Walking a nanobody along a bacterial response regulatory domain, mutant by mutant

The target is a response regulatory domain-containing protein from a candidate bacterial phylum, and the binder is a nanobody.

Target sequence: MDILIVDDEAVLAAMVLMMLNGRGYHASVAGDGRRAAEMIKMDPPDLVISDLAMPTMDGLQLLEWLRNHRSLDKVKFMIMTGKQNVLGPLKRHSIEADDSIAKPFTEEQLLAKVIKLIGHPAKKE

Starting nanobody: QVQLVESGGGVVQAGGSLRLSCAASGSNSIIILMAWYRQAPGNVRRLVAAISNGGRPFNYEDSVRGRFTISRDNAENTVSLQMNSLKPEDTAIYYCNVVLESDRVGPQSISWGQGTQVTVSS

Backbone model:
Amino acid sequence: MDILIVDDEAVLAAMVLMMLNGRGYHASVAGDGRRAAEMIKMDPPDLVISDLAMPTMDGLQLLEWLRNHRSLDKVKFMIMTGKQNVLGPLKRHSIEADDSIAKPFTEEQLLAKVIKLIGHPAKKE
Amino acid sequence: QVQLVESGGGVVQAGGSLRLSCAASGSNSIIILMAWYRQAPGNVRRLVAAISNGGRPFNYEDSVRGRFTISRDNAENTVSLQMNSLKPEDTAIYYCNVVLESDRVGPQSISWGQGTQVTVSS
């Protein structure tokens, strides 16, 4: 899979999934960070797109988990957020997302960031 | 599991209208999003519009804003696309797709149907 979307809000997650799959990426959804970690271990994506505020295991915990697994250090991580300053605490622990996108966002805004992080979907349709 | 059947395409003159319909069957899971995509010759498939199970549309393609209207019938699991003021640039194969609540919590496989051809002549 190219992209894993991690969000507990069903409509937003479905919308992101449709945008990415409609452009030829192979995207999947996890409803929380615990399920996301399981899916990443089984089939590491090129990119994780995660909301921060989720029950069970939030997006900061997922990022921290990912960065503590050296075999997964190539996995890109982008945060979906409604707030601009949530990344500050992560920097003091040498843990940083590769990018962020502020909600609400357009398809063009999303795709521009995805292409920057992992390139165009040139493999299989 | 889910079967998608698109219909309503055809040939129409510029400025004309068409209404596309898509029926989804074969699943007891809630369909949380239904959408229309289109693929013009030589281009990638692009999202045209989507609509939630609450009936709120998400019209993300600027080129169709004000001309196309997406709607759904939850009782029949049918999504429609009313296309007005059609332009030659709207010529494409139109596909519907869906996201199930069951797809939201695990790996998803999106299967495309055959689509329905829309051809807008000048």
């Amino acid at each position: 899979m190219d992209i894993l979307i991690v969000d507990d809000e069903a409509v937003l997650a479905a919308m992101v999934l449709m945008m990415l799959n409609g452009r030829g990426y192979h995207a999947s959804v996890a409803g929380d960070g615990r399920r996301a970690a399981e899916m990443i271990k089984m089939d590491p994506p090129d990119l994780v797109i995660s909301d921060l505020a989720m029950p069970t295991m939030d997006g900061l915990q997922l990022l921290e988990w990912l960065r503590n697994h050296r075999s997964l250090d190539k996995v890109k991580f982008m945060i979906m957020t409604g707030k601009q300053n949530v990344l500050g605490p992560l920097k003091r622990h040498s843990i940083e997302a590769d990018d962020s996108i502020a909600k609400p966002f357009t398809e063009e805004q999303l795709l521009a960031k995805v292409i920057k992080l992992i390139g165009h979907p040139a493999k299989k349709e | 599991q889910v079967q998608l059947v698109e219909s309503g395409g055809g040939v129409v003159q510029a400025g004309g209208s068409l209404r596309l319909s898509c029926a989804a069957s074969g699943s007891n899971s809630i369909i949380i999003l239904m959408a229309w995509y289109r693929q013009a010759p030589g281009n990638v498939r692009r999202l045209v519009a989507a609509i939630s199970n609450g009936g709120r549309p998400f019209n993300y393609e600027d080129s169709v804003r004000g001309r196309f209207t997406i709607s759904r019938d939850n009782a029949e699991n049918t999504v429609s696309l009313q296309m007005n003021s059609l332009k030659p640039e709207d010529t494409a194969i139109y596909y519907c797709n869906v996201v199930l609540e069951s797809d939201r919590v695990g790996p998803q496989s999106i299967s495309w149907g055959q689509g329905t051809q829309v051809t807008v002549s000048s």

Every structure and every outcome below is a computed prediction, with no laboratory measurement behind it. Residues are numbered sequentially along each chain.

The first mutant carries two replacements, I32F in CDR1 and V99A in CDR3. In the starting design, the binder's I32 lies against A10 and A14 of the target, while its V99 touches the target's A14, L17 and M18. Basically, the pair pushes predicted binding downward, so the starting design stays the best so far. The model no longer settles on a confident placement, so there are no new contacts to read. One likely reason is size: phenylalanine is bulkier than isoleucine, and alanine offers less greasy surface than valine. The two effects can't be separated here.

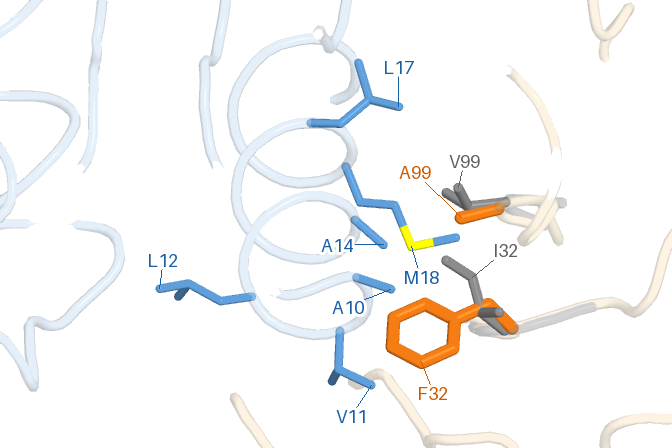
I32F and V99A laid onto the earlier design's pose, near the target's A10, A14, L17 and M18, with old side chains gray, new ones orange and target residues blue. Throughout, dashed lines are the polar contacts of just the one model drawn; a bond that most other predictions lack is treated as absent in the text.

The next mutant, again built on the starting design, combines L33F in CDR1 with F58I in CDR2. The binder's L33 sits against A14, M15 and M18 of the target, and its F58 covers the target's V11 and M15. This variant's engagement with the target likely fades, by prediction, and the starting design is kept. Its modelled pose is too uncertain to give trustworthy contacts. The swap moves an aromatic ring from position 58 to position 33, and the ring may be too bulky for the spot where leucine sat.

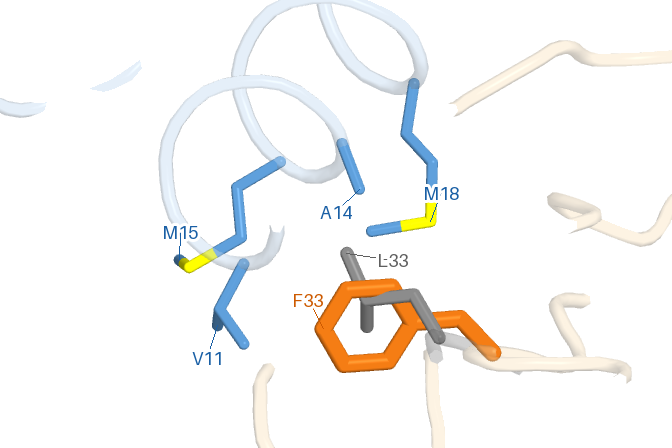
L33F beside the target's V11, A14, M15 and M18.

Another mutant returns to the same two loops with I32T and F58R. As before, the old I32 touches the target's A10 and A14, and the old F58 touches its V11 and M15. I32T with F58R — predicted call: worse. The starting design remains the one to beat. Again the model offers no dependable pose. Threonine is more polar than isoleucine, and arginine brings a positive charge to a place where a ring rested on greasy target side chains; either could plausibly hurt.

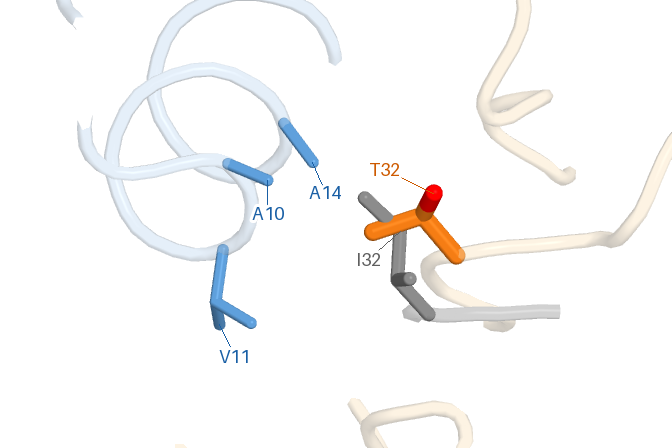
I32T beside the target's A10, V11 and A14.

Three CDR3 replacements come together in the following mutant: V98L, V99L and P107T. V99 is the one with firm contacts, on the target's A14, L17 and M18. V98 only grazes the target's M18, and P107 makes slight contact with its S28 and M39. The triple variant is predicted to lose a great deal of affinity for the target, and it isn't carried forward. No reliable contacts survive in the model. Leucine is larger than valine, so crowding at 98 or 99 is a reasonable guess, though the threonine can't be excluded.

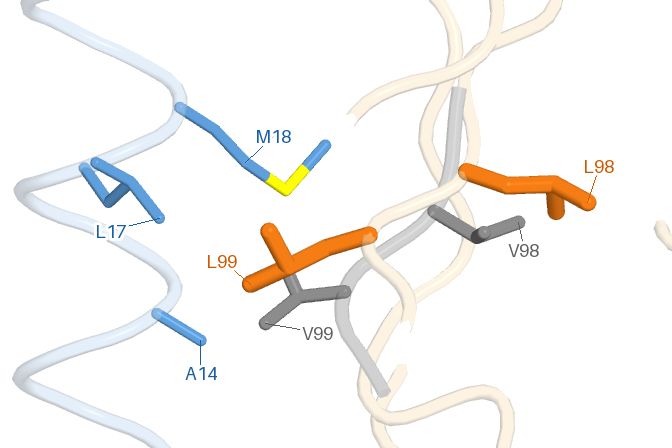
V98L and V99L beside the target's A14, L17 and M18.

Staying in CDR3, the next mutant has D103Y, R104H and G106Y. In the starting design, R104 lies on the target's A10. D103 has only a marginal contact with V29, and G106 lightly meets S28, V29, R35 and M39, all on the target. Basically, the trio pushes predicted binding nowhere, and the starting design is retained. H104 now rests on the target's V29, the two new tyrosines find no lasting contact, and the binder's W112 gains a contact with the target's G22. This stretch probably tolerates change because it contributes little: even large aromatic side chains here neither help nor harm overall.

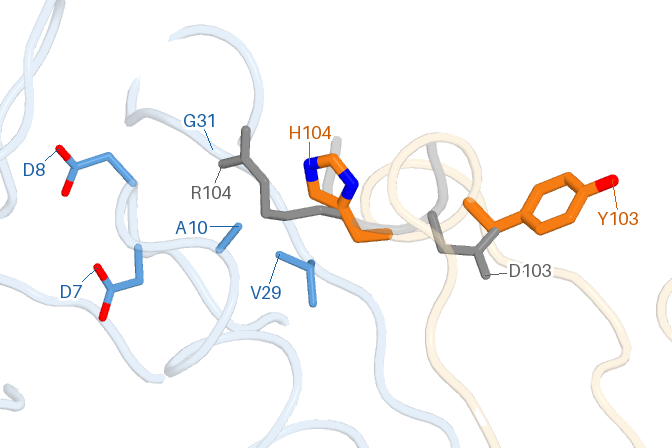
D103Y and R104H near the target's D7, D8, A10, V29 and G31.

Next come L33G and F58Y. The old L33 covers the target's A14, M15 and M18, and the old F58 covers its V11 and M15. The double variant's engagement with the target likely fades sharply, according to the model, so the starting design stands. The pose is not predicted with confidence. Glycine has no side chain to replace what leucine buried, which is the simplest explanation, although tyrosine's added hydroxyl may contribute.

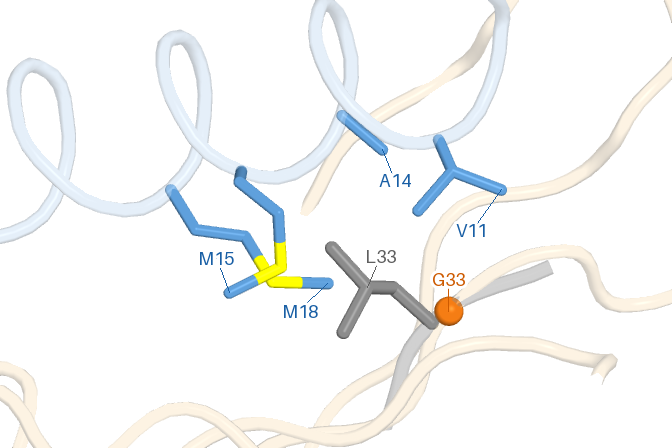
L33G beside the target's V11, A14, M15 and M18.

Position 33 changes again in a mutant with L33P and S52T. L33 has the contacts just described, and S52, in CDR2, touches the target's V11. L33P with S52T — predicted call: much worse. The best design so far is still the starting one. No firm arrangement emerges from the model. Proline restricts the backbone as well as changing the side chain, so it may disturb the shape of CDR1; what the threonine does can't be told from this pairing.

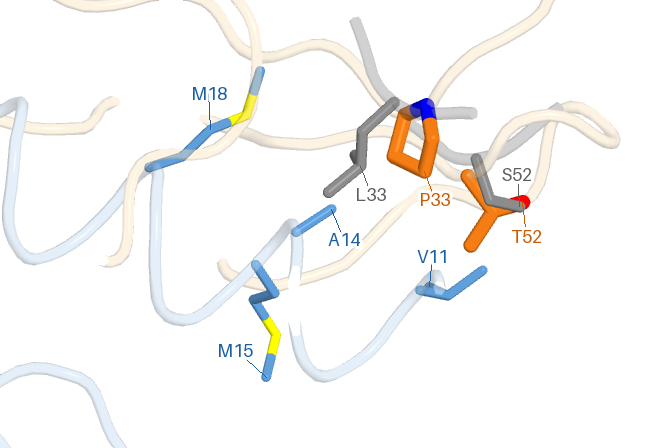
L33P and S52T laid onto the earlier design's pose, near the target's V11, A14, M15 and M18.

The next mutant pairs I32L in CDR1 with Q108M in CDR3. I32 rests on the target's A10 and A14, and Q108 touches only its L17. The prediction is that this variant will gain affinity for the target, and it becomes the best design so far. L32 keeps both of the old contacts. M108 reaches the target's A10, A13, A14 and V29, while the binder's Y37 gains a hydrogen bond to the target's E107. The binder's N97 and I110 both add contact with M18, and R104 lets go of A10. Methionine is greasy where glutamine is polar, which likely suits these alanines and the valine, though the leucine shares the credit.

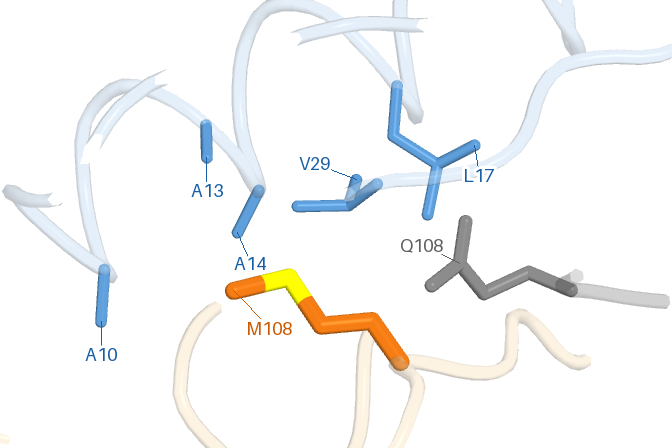
Q108M, with the old binder laid onto the new pose, near the target's A10, A13, A14, L17 and V29.

From this design, three CDR3 positions change at once: N97Y, M108F and I110S. N97 touches the target's M18, M108 has the four contacts just listed, and I110 lies on the target's M18 and N21. Basically, the set pushes predicted binding downward, and the design with L32 and M108 is kept. Y97 holds M18 and adds a hydrogen bond to N21, but F108 loses A13 and S110 keeps only a faint contact with N21. The binder's Y37 and the backbone of its L47 both lose hydrogen bonds to the target's E107. Small, polar serine is probably a poor substitute for isoleucine against M18, but the other two replacements may matter too.

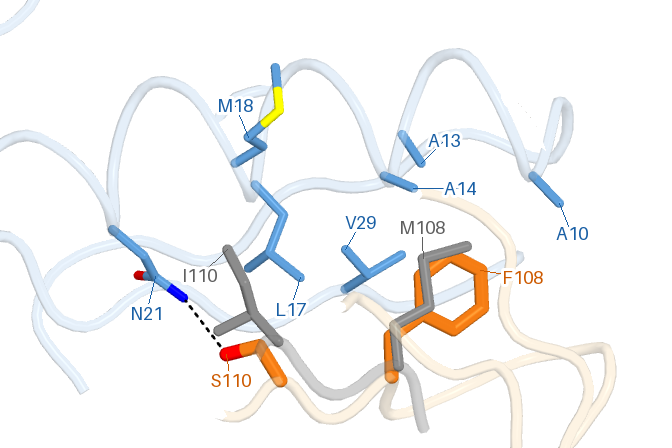
M108F and I110S beside the target's A10, A13, A14, L17, M18, N21 and V29.

The following mutant has L33Y and F58H. L33 still covers the target's A14, M15 and M18, and F58 its V11 and M15. This variant's engagement with the target likely fades, and by a wide margin in the prediction, so nothing is carried forward. The modelled pose can't be relied on. Tyrosine is both larger and more polar than leucine, and it likely fits badly among these target residues; histidine at 58 is a second possible cause.

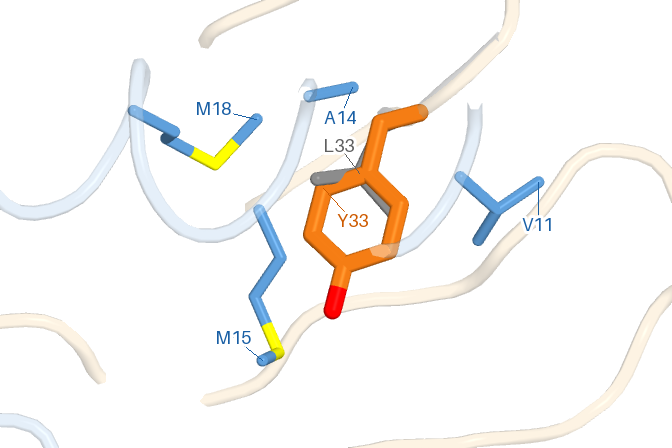
L33Y beside the target's V11, A14, M15 and M18.

A mutant with A35F and M108Y follows. A35, in CDR1, is a small residue touching the target's M18, and M108 spans the target's A10, A13, A14 and V29. A35F with M108Y — predicted call: far worse. The best design so far is unchanged. The model gives no trustworthy contacts for either new residue. Both replacements put in a bulky ring, and lack of room is a fair inference, but at which position remains open.

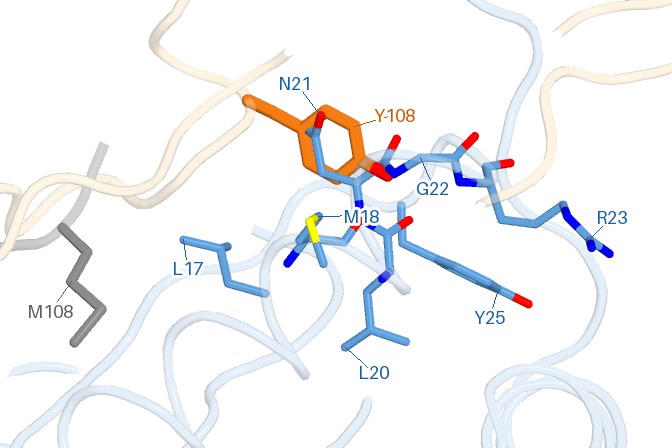
M108Y laid onto the earlier design's pose, near the target's L17, M18, L20, N21, G22, R23 and Y25.

Next are N59V in CDR2 and I110R in CDR3. N59 rests on the target's M19, and I110 on its M18 and N21. The variant is predicted to lose much of its affinity for the target, and it is set aside. The whole pose shifts, and neither V59 nor R110 holds a steady contact. The binder's L32 lets go of A14, N97 loses M18, and Y37 loses its hydrogen bond to the target's E107. M108 picks up N21, and the backbone of the binder's R45 now bonds to the target's R23. Putting a charged arginine where a greasy residue met M18 is a likely cause, with N59V as a possible partner.

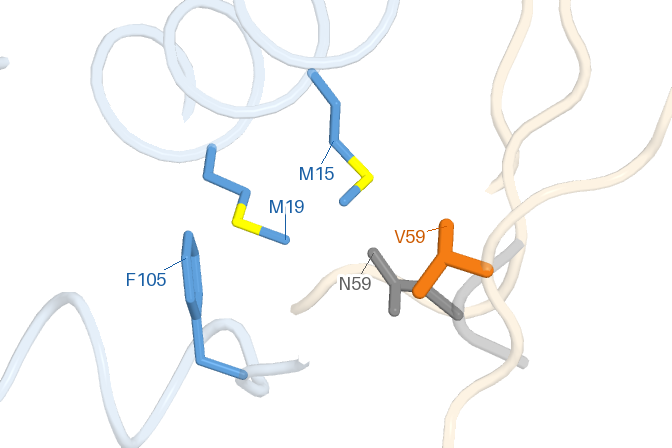
N59V near the target's M15, M19 and F105.

The next mutant makes a milder change at the same CDR3 position, I110V, alongside P57I in CDR2. P57 has no lasting contact with the target, while I110 touches its M18 and N21. Basically, the pair pushes predicted binding upward, and both replacements are carried forward. V110 keeps N21 and trades M18 for L17; I57 still touches nothing steadily. Valine is slightly smaller than isoleucine but just as greasy, which may explain why it is accepted here. The contacts don't show what I57 adds, if anything.

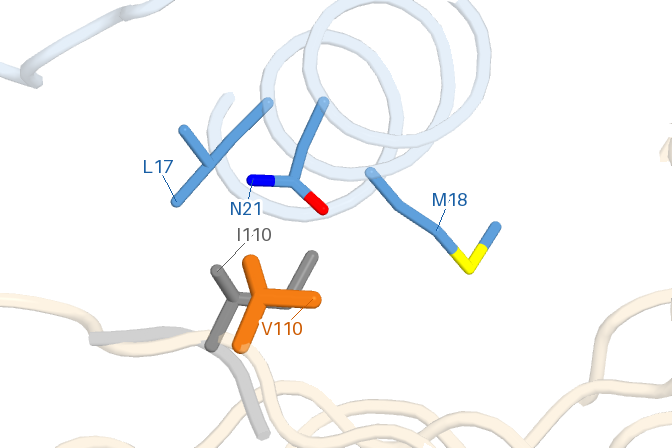
I110V beside the target's L17, M18 and N21.

Three replacements then arrive together: L33I in CDR1, and V105T and P107E in CDR3. L33 covers the target's A14, M15 and M18, whereas V105 and P107 have no steady contact in the current design. This variant's engagement with the target likely intensifies, in the model's view, and it becomes the best design so far. I33 keeps all three contacts, T105 and E107 of the binder still touch nothing firmly, and L32 loses A10 while holding A14. Isoleucine is as greasy as leucine and about the same size, so it plausibly preserves the fit. The contacts don't explain the improvement itself.

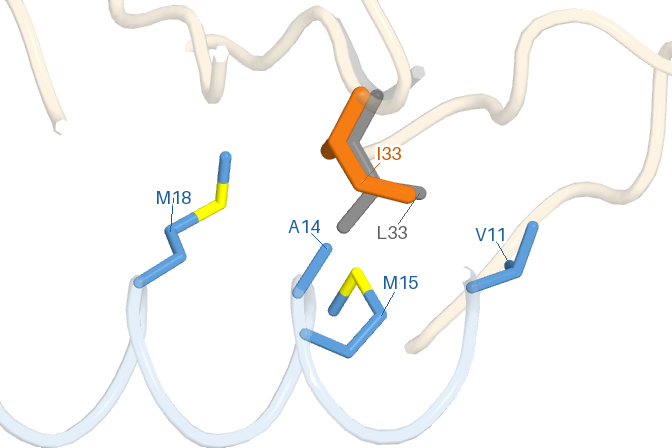
L33I beside the target's V11, A14, M15 and M18.

The next mutant has N28T in CDR1 and F58Q in CDR2. N28 makes no steady contact, and F58 lies on the target's V11 and M15. N28T with F58Q — predicted call: no difference. The best design so far is kept as it is. Q58 loses its hold on V11 and M15, and S52 lets go of V11, while the binder's L47 gains M18. That new contact may offset the losses, which would suggest the ring at 58 isn't indispensable.

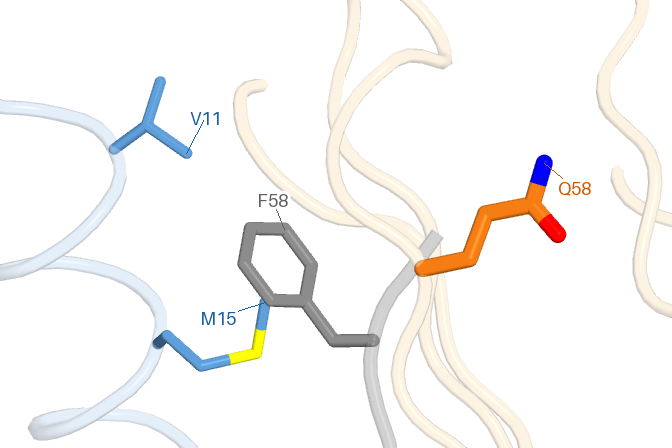
F58Q near the target's V11 and M15.

A further mutant combines I33F, F58Y and M108T. I33 touches the target's A14, M15 and M18; F58 touches V11 and M15; M108 spans A10, A13, A14 and V29. The triple variant is predicted to lose affinity for the target heavily, and the best design so far stays. The model finds no pose it can stand behind. An aromatic ring at 33 again comes with a weaker prediction, and threonine is shorter and more polar than methionine, so either change may be to blame.

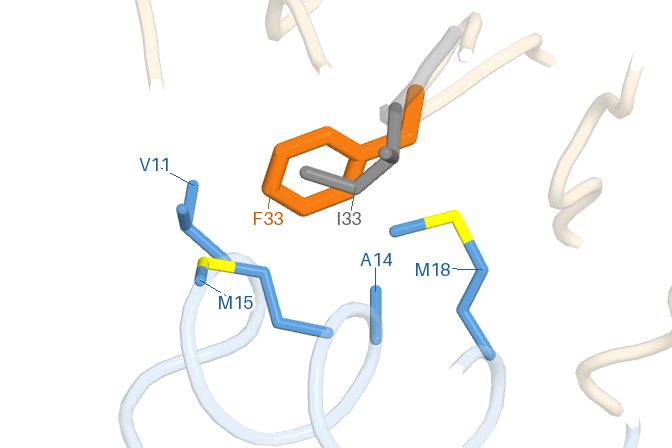
I33F beside the target's V11, A14, M15 and M18.

Now three CDR2 positions change: S52D, N53E and F58Q. S52 lies on the target's V11, N53 only brushes that same valine, and F58 covers V11 and M15. Basically, the trio pushes predicted binding upward, and all three replacements are carried forward. D52 keeps V11, and this time Q58 holds both V11 and M15. E53 has no steady contact, L47 gains M18, and I33 loses A14. Glutamine is polar but uncharged and still long enough to cover greasy neighbors, which may be why it serves here. The contacts don't account for any benefit from the two acidic residues.

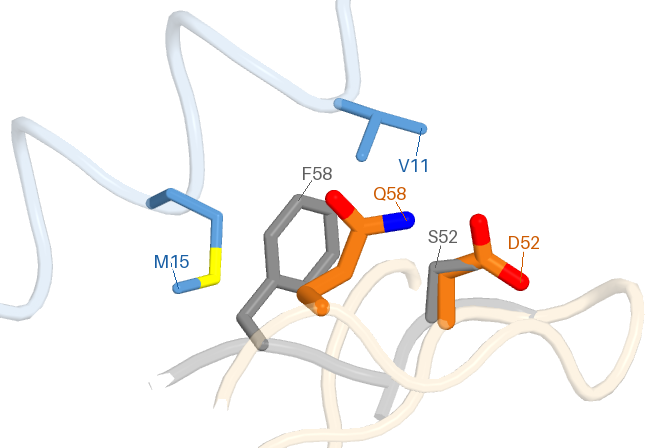
S52D and F58Q beside the target's V11 and M15.

The next mutant brings L32Q in CDR1 with E101H and M108I in CDR3. L32 rests on the target's A14, E101 has no steady contact, and M108 spans A10, A13, A14 and V29. This variant's engagement with the target likely fades, with a large predicted drop, so the previous design stands. No confident contacts remain to compare. Polar glutamine is probably a poor stand-in for leucine against A14, though isoleucine, branched where methionine is not, could also be at fault.

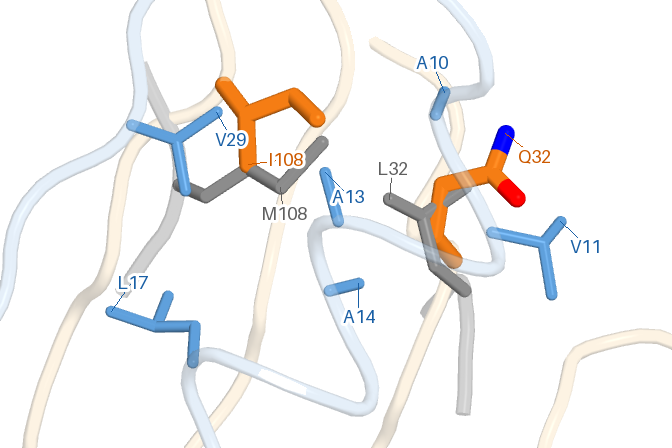
L32Q and M108I near the target's A10, V11, A13, A14, L17 and V29.

The best design overall is therefore the one that gained S52D, N53E and F58Q on top of I32L, Q108M, P57I, I110V, L33I, V105T and P107E. It is predicted to bind far better than the starting nanobody.

Final nanobody: QVQLVESGGGVVQAGGSLRLSCAASGSNSIILIMAWYRQAPGNVRRLVAAIDEGGRIQNYEDSVRGRFTISRDNAENTVSLQMNSLKPEDTAIYYCNVVLESDRTGEMSVSWGQGTQVTVSS

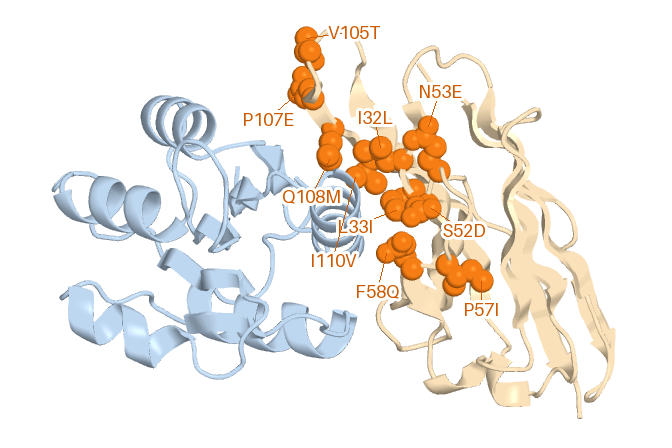
The whole final complex, with the target pale blue, the binder pale orange and the side chains that differ from the start shown as orange spheres.

What the predictions favor is a snug, mostly greasy surface laid over the target's helical residues from A10 to G22. At the center, position 33 wants leucine or isoleucine: every mutant with phenylalanine, tyrosine, glycine or proline there fares worse, though always with a partner change. Position 32 follows a similar rule, with isoleucine or leucine accepted and phenylalanine, threonine and glutamine each appearing in weaker mutants.

In CDR3, methionine at 108 gives the broadest contact, reaching A10, A13, A14 and V29. Phenylalanine, tyrosine, threonine and isoleucine all appear there in losing combinations. Position 110 favors isoleucine or valine over serine or arginine, and valine at 99 looks worth keeping, since both alanine and leucine accompany losses. Small A35 is probably best left small.

CDR2 is more forgiving of polarity. Position 58 works with phenylalanine or glutamine next to V11 and M15, while arginine, histidine, tyrosine and isoleucine appear only in weaker mutants, most of them also changed at position 33. Aspartate at 52 is compatible with the V11 contact. In the framework, Y37 and the backbone of L47 both reach the target's E107, and replacements that disturb those bonds deserve caution.

So the predictions favor medium-sized greasy side chains against the alanines, leucine and methionines of this surface, and polar ones toward its V11 edge. They advise against extra rings in CDR1, and against a charge at 110. Because most replacements were tested in company, these are leanings to test one at a time, not settled rules.